Designing a minibinder against a bacterial cupin domain protein

The target is a bacterial cupin domain-containing protein, from a family known for its β-barrel fold. The site combines a few strands with neighbouring loops, a short helix and the C-terminal tail. The binder is a helical protein of 80 residues. All structures and binding outcomes here come from computation, not experiment.

Target sequence: MTVRRFNWQKESLEKEIRPGVISMAIFDGENVTVGVPRLEPGHEPKPQSHPQEQIAVILAGTIDFYIGDEVVRLGPGDIVHVPSNVRHYGVVVGDEPVINLDVWYPKRIPGS

Starting binder: MSKARNYFRQLAFLVLNEYAGEKLSDKEIKKIAKEIVKDFKEDFKKSMKKKGLKITEEDLEDAKNISKEDAIAIIKGYFP

Co-folded model of the target and the binder:
Amino acid sequence: MTVRRFNWQKESLEKEIRPGVISMAIFDGENVTVGVPRLEPGHEPKPQSHPQEQIAVILAGTIDFYIGDEVVRLGPGDIVHVPSNVRHYGVVVGDEPVINLDVWYPKRIPGS
Amino acid sequence: MSKARNYFRQLAFLVLNEYAGEKLSDKEIKKIAKEIVKDFKEDFKKSMKKKGLKITEEDLEDAKNISKEDAIAIIKGYFP
Repeated sequence: MTVRRFNWQKESLEKEIRPGVISMAIFDGENVTVGVPRLEPGHEPKPQSHPQEQIAVILAGTIDFYIGDEVVRLGPGDIVHVPSNVRHYGVVVGDEPVINLDVWYPKRIPGS
Repeated sequence: MSKARNYFRQLAFLVLNEYAGEKLSDKEIKKIAKEIVKDFKEDFKKSMKKKGLKITEEDLEDAKNISKEDAIAIIKGYFP
């Protein structure tokens, strides 16, 4: 058995897009995908939905998280569940970047 | 999974988030797939060198073999 190790801080892809730079790290298990996006203040959110359920854990920053018809303000240590196919998006609050860890089940990106 | 293949998947995911909520035609999917592969092949090695990460033989083989078909599969799996 070979242990798979991934350091999201070192291996994140950073790409400059309008309105600014975002980064993303993706790591797959057998049945789940883990993502660690960093969202800059002023990042334009794109509402989305997907068949995968999602757990989001806030690691840094403050975000207004819109889930269906509800909004909740989340900070470090908060965990939120996004049910399958529910529209959601986040808006960064203040001038600090948001770092969250997302887990999707089943895998968000096919393969591997 | 090699660093090359993981970088490719991260790039695809970032690009596809810009299309969240859209309904893409087969023609649009093929165009986006071509751009993802092009960006990957242009940027992967530079990104590894910038981060001080070693490019292995597995990375080079995967980078050679990554194709538009790989990107199309990811795009189709990303959208519900």

The binder's first helix lies across the target's Leu13, Met24 and Ile26, and its fourth helix meets the target's Arg108 and Ile109. Each step mutates the baseline, meaning the best design so far. Mutations always refer to the binder.

The first step makes E18K and P80V. Binder Glu18, in the first helix, touches target Ile17 and makes a backbone hydrogen bond with target Lys46, while the terminal Pro80 rests on target Pro51. The pair leaves predicted binding about the same. Lys18 loses Ile17 but keeps the backbone bond, which needs no particular side chain, and Val80 still meets Pro51. The baseline stays.

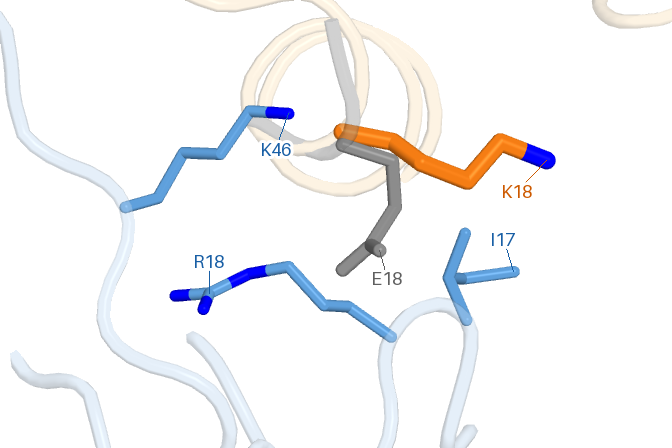
E18K near target Ile17, Arg18 and Lys46, with the old side chain gray, the new one orange and target residues blue. The close-ups each come from a single predicted structure, whose polar contacts are dashed; the text goes by what most predictions agree on, which may be fewer bonds.

Next come Y7F and G21W. Binder Tyr7, in the first helix, sits against target Leu13, and the loop residue Gly21 has no stable contact. The modelled hold on the target becomes looser, with no reliable placement of the binder. Tryptophan may crowd a loop that needs glycine's flexibility, though the lost tyrosine hydroxyl could also matter. Neither is kept.

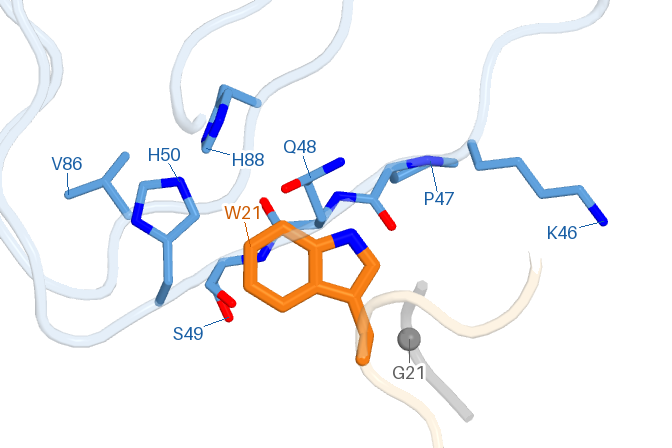
G21W laid onto the earlier pose, near target Lys46 to His50, Val86 and His88.

L14F changes a first-helix leucine touching target Leu13 and Met24, and A20V changes a loop alanine touching target Gln48. Against the baseline, the computed outcome is flat. Phe14 additionally reaches target Lys15, Ile17 and Val21, and Val20 stays on Gln48. The wider contact brings no evident benefit, and the baseline stands.

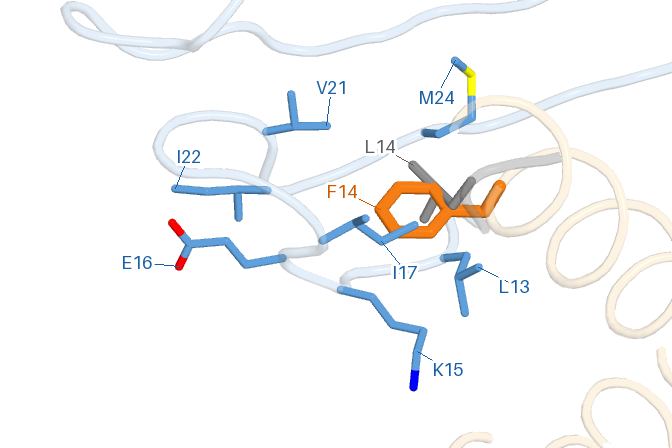
L14F among target Leu13, Lys15, Ile17, Val21, Ile22 and Met24.

A20V is then paired with I74M, where the fourth helix leans on target Ile109. Per the model, the pair probably lowers affinity, and the pose is uncertain. Val20 is tolerated in the previous step, so suspicion falls on Met74, perhaps too flexible to replace a compact isoleucine. Both are dropped.

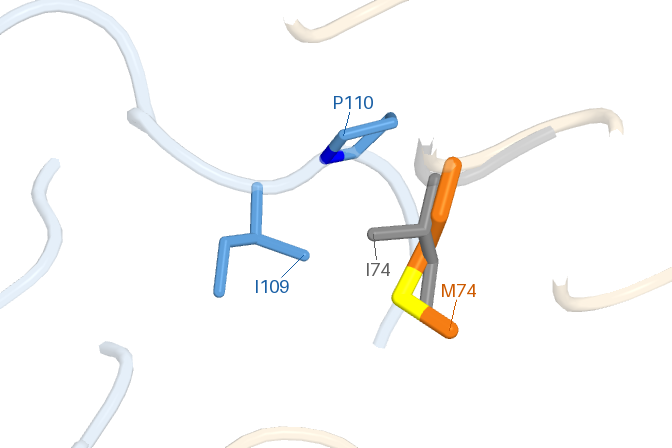
I74M laid onto the earlier pose, beside target Ile109 and Pro110.

N6W and L11Q both alter the first helix. Binder Asn6 hydrogen bonds to the backbone of target Ile26, and binder Leu11 lies against target Leu13 and Lys15. Here the mutations lower predicted binding, and no dependable pose emerges. One replaces a small hydrogen-bonding group with a bulky ring and the other makes a hydrophobic contact polar, so either could be responsible. The baseline is unchanged.

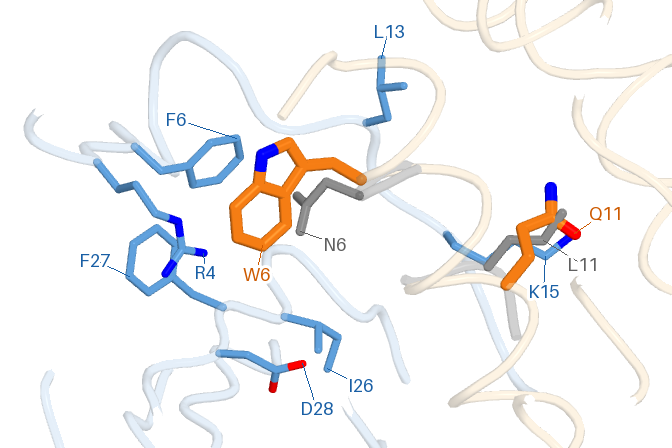
N6W and L11Q near target Phe6, Leu13, Lys15, Ile26 and Asp28.

The next step combines F13M and I74Y. Binder Phe13, in the first helix, touches target Met24, Ile26, Trp104, Arg108 and Ile109, the last of which binder Ile74 also touches. Computed binding holds steady. Met13 keeps these neighbours except Trp104, Tyr74 stays on Ile109, and binder Asn17 and Tyr78 gain hydrogen bonds to target Gln48. Both positions seem to accept another large, mostly nonpolar side chain, but the pair is not adopted.

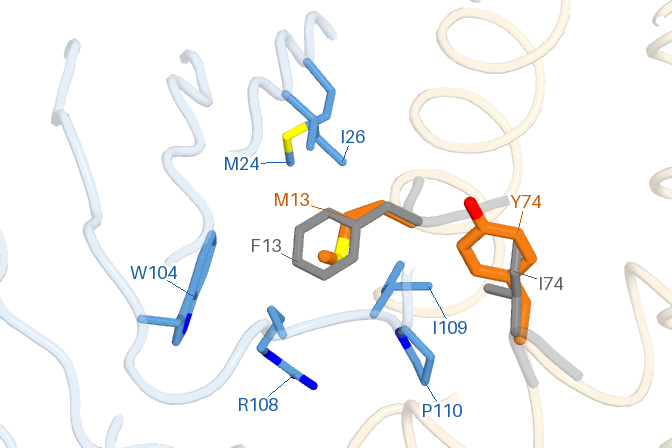
F13M and I74Y around target Met24, Ile26, Trp104, Arg108 and Ile109.

L11Y replaces the leucine on target Leu13 and Lys15, and D39E lengthens a second-helix residue with no lasting contact. Together they make predicted binding no different. Tyr11 covers the same residues and Glu39 only grazes Lys15, so the interface changes little. The baseline stays.

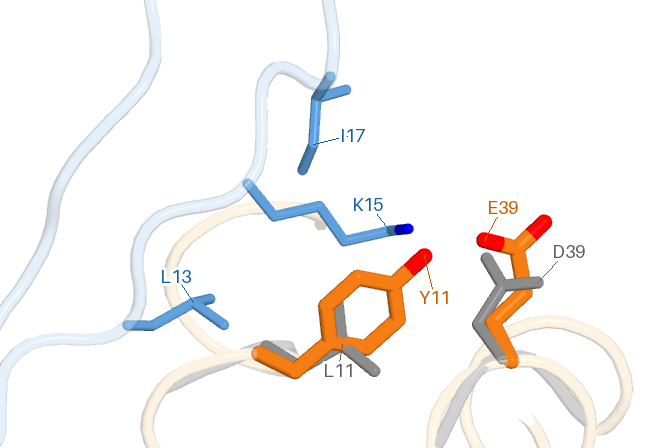
L11Y and D39E near target Leu13, Lys15 and Ile17.

Q10M and L14M sit in the middle of the first helix. Binder Gln10 touches target Ala25 and Ile26 and hydrogen bonds to the Ile26 backbone, while binder Leu14 touches target Leu13 and Met24. The modelled hold on the target becomes tighter. Met10 gives up the hydrogen bond but adds Leu13, and Met14 extends to target Ile17, Ile22 and Ser23. Flexible nonpolar chains probably fit this largely hydrophobic surface well, although their separate shares are unknown. This becomes the baseline.

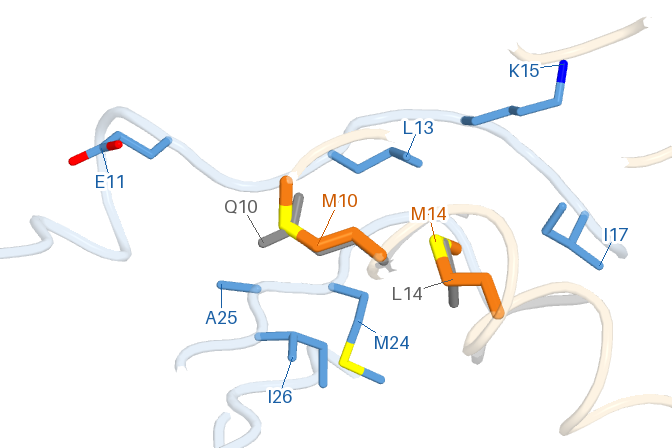
Q10M and L14M against target Leu13, Ile17, Met24, Ala25 and Ile26.

R9V and A20D follow. Binder Arg9, in the first helix, forms a salt bridge with target Asp28 and hydrogen bonds to the target backbone from Ile109 to Gly111, while binder Ala20 touches target Gln48. The computed outcome is negative for binding. Val9 has no stable contact, Asp20 only brushes Gln48, and the binder shifts. Losing the arginine's polar network is the likelier cause, though Asp20 may contribute. Both are discarded.

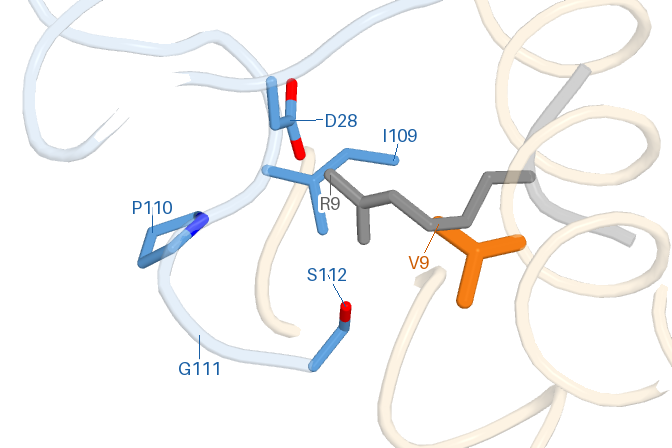
R9V near target Asp28 and Ile109 to Ser112.

L11Y and F13M are now tried together. Binder Leu11 touches target Leu13 and Lys15, and binder Phe13 sits among target Met24, Ile26, Trp104, Arg108 and Ile109. Per the model, the pair probably boosts affinity. Tyr11 keeps its neighbours, Met13 loses Ile26, and binder Met10 spreads onto target Phe6 and Met24. Each mutation appears earlier in a neutral pair, so the benefit may depend on their combination or on the methionines now nearby. Both join the baseline.

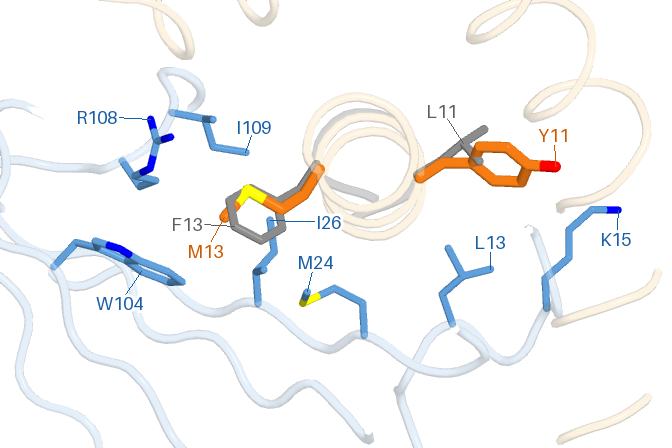
F13M and L11Y with target Leu13, Lys15, Met24, Ile26, Trp104, Arg108 and Ile109.

E18L and Y78S come next. In this baseline, binder Glu18 touches target Ile17 and forms a salt bridge with target Arg18. Binder Tyr78, in the fourth helix, lies on target Arg108 and Ile109. Here the mutations lower predicted binding. Both new side chains only skim the target, and binder Ile74 loses Ile109. The lost charge pair and the missing ring are both plausible causes, and neither mutation is kept.

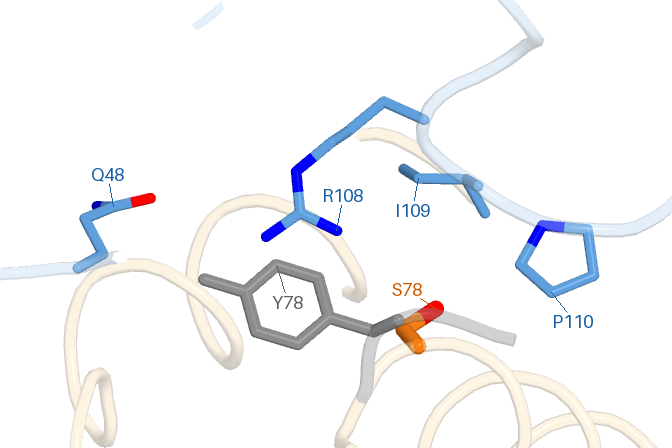
Y78S near target Gln48, Arg108, Ile109 and Pro110.

M1Y and L53D alter binder loop residues that touch target Ser112 and Glu11, respectively. Computed binding deteriorates sharply. Tyr1 finds no steady partner, and Asp53 puts a negative charge beside Glu11. The binder moves, losing the Asn6 hydrogen bond and the Arg9 salt bridge. Charge repulsion is a likely contributor, and the baseline stands.

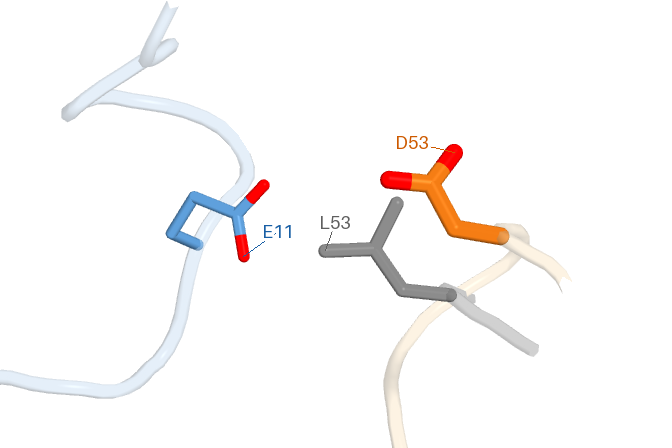
L53D beside target Glu11, with the old binder laid onto the new pose.

K3Y and M14Y return to the first helix. Binder Lys3 has no regular contact, while binder Met14 lies among target Leu13, Ile17, Val21, Ile22 and Met24. The pair makes predicted binding much weaker, and the model cannot place the binder with confidence. Phenylalanine is tolerated at 14 earlier, so a ring alone is a poor explanation. The hydroxyl, the changed neighbours or Tyr3 could be responsible. Both are dropped.

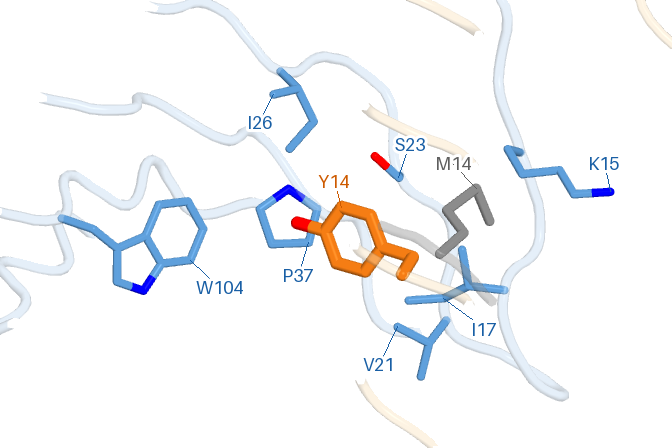
M14Y near target Lys15, Ile17, Val21, Ser23, Ile26 and Trp104.

Y7R and P80Q replace the tyrosine on target Leu13 and the proline on target Pro51. The modelled hold on the target becomes tighter. Arg7 keeps Leu13 and hydrogen bonds to the backbone of target Glu11 and Ser12, and binder Lys3 gains a salt bridge with Glu11. Gln80 makes only glancing contact. Arginine, with its nonpolar stem and hydrogen-donating tip, is the likelier source of the gain. Both mutations enter the baseline.

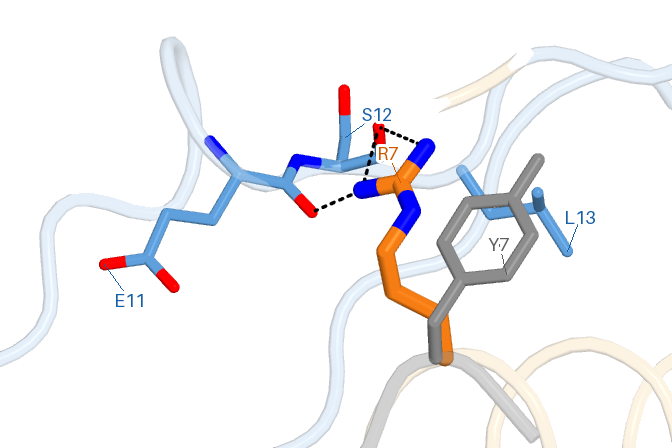
Y7R beside target Glu11, Ser12 and Leu13.

E18D shortens the glutamate paired with target Arg18, and L53I reshapes the leucine on target Glu11. The computed outcome is strongly negative for binding. Ile53 keeps its contact, but Asp18 loses Ile17 and Arg18 and merely grazes target Lys46. Aspartate probably has too little reach, despite its matching charge. Neither is kept.

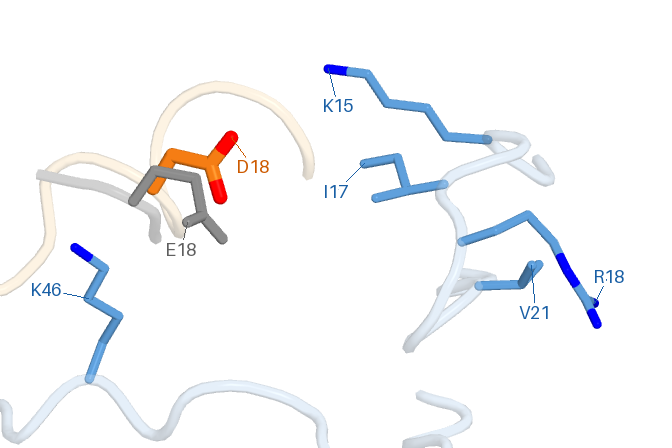
E18D near target Ile17, Arg18 and Lys46.

R7Y is paired with Y78Q. Binder Arg7 bonds to the backbone of target Glu11 and Ser12, while binder Tyr78 lies on target Arg108 and Ile109 and hydrogen bonds to target Gln48. Per the model, affinity probably falls a long way. Tyr7 keeps the Glu11 bond but not the Ser12 one, Gln78 loses steady contact, and the binder shifts. Weakening both ends of the interface may explain the size of the drop. The baseline stays.

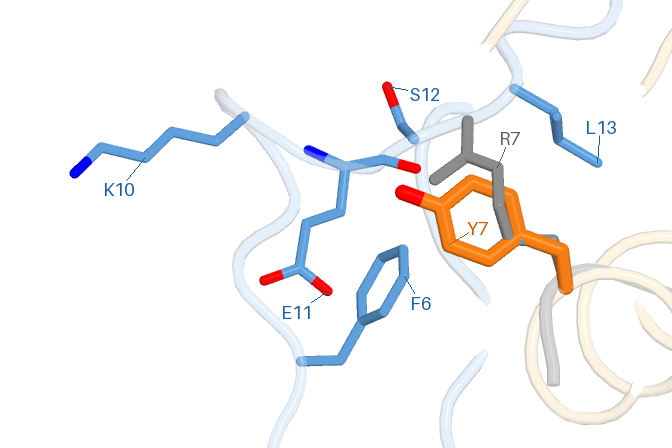
R7Y near target Phe6 and Lys10 to Leu13, with the old binder laid onto the new pose.

R7Y is also combined with E18D, changing the residues that bond to the target's Glu11 and Ser12 backbone and to its Arg18. Here the mutations greatly lower predicted binding. Tyr7 touches target Leu13 and Lys15 without those hydrogen bonds, Asp18 again misses Arg18, and the pose shifts. Both long charged side chains seem to help position the helix, though neither is tested alone. The pair is rejected.

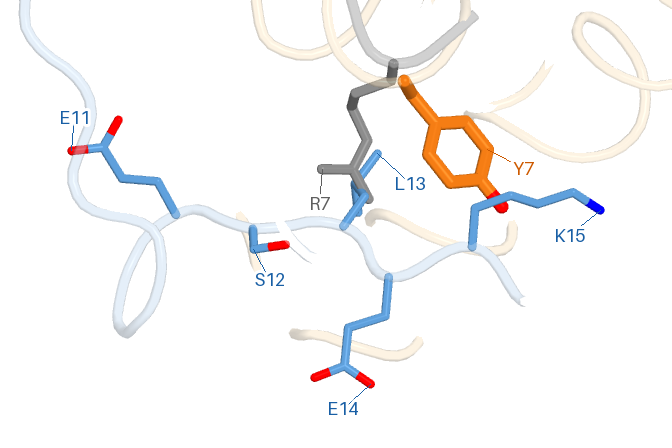
R7Y beside target Glu11 to Lys15.

The best design carries Y7R, Q10M, L11Y, F13M, L14M and P80Q. It is predicted to bind far better than the start, with a confidently modelled interface.

Final binder: MSKARNRFRMYAMMVLNEYAGEKLSDKEIKKIAKEIVKDFKEDFKKSMKKKGLKITEEDLEDAKNISKEDAIAIIKGYFQ

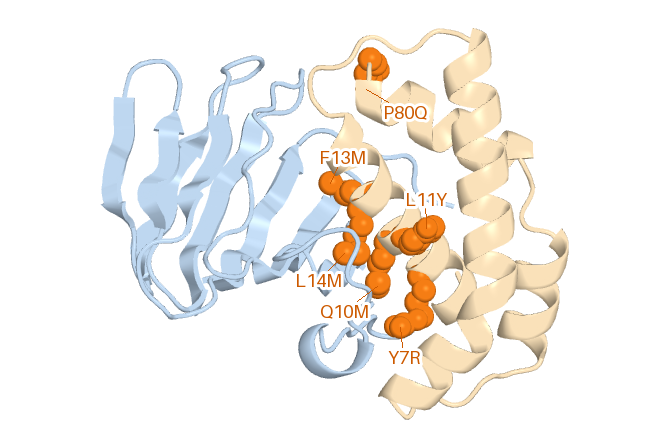
The final complex, with the target pale blue, the binder pale orange and side chains that differ from the start as orange spheres.

The predictions favor a first helix with a nonpolar centre: methionines at binder positions 10, 13 and 14 and tyrosine at 11, covering target Leu13, Ile17, Met24, Ile26 and Trp104. Around it they favor long charged side chains, with Arg7 on the target's Glu11 and Ser12 backbone, Arg9 on target Asp28 and Glu18 on target Arg18. Lysine at 18 is tolerated only in a test made before that salt bridge appears. Binder Asn6 bonds to the target's Ile26 backbone, while binder Ile74 and Tyr78 cover target Ile109.

Since every mutation is tested in a pair, the cautions are inferences. The predictions argue against shortening the side chains at 9, 18 or 78, placing an acid at 53 beside target Glu11, and introducing tryptophan at 6 or 21 or tyrosine at 14.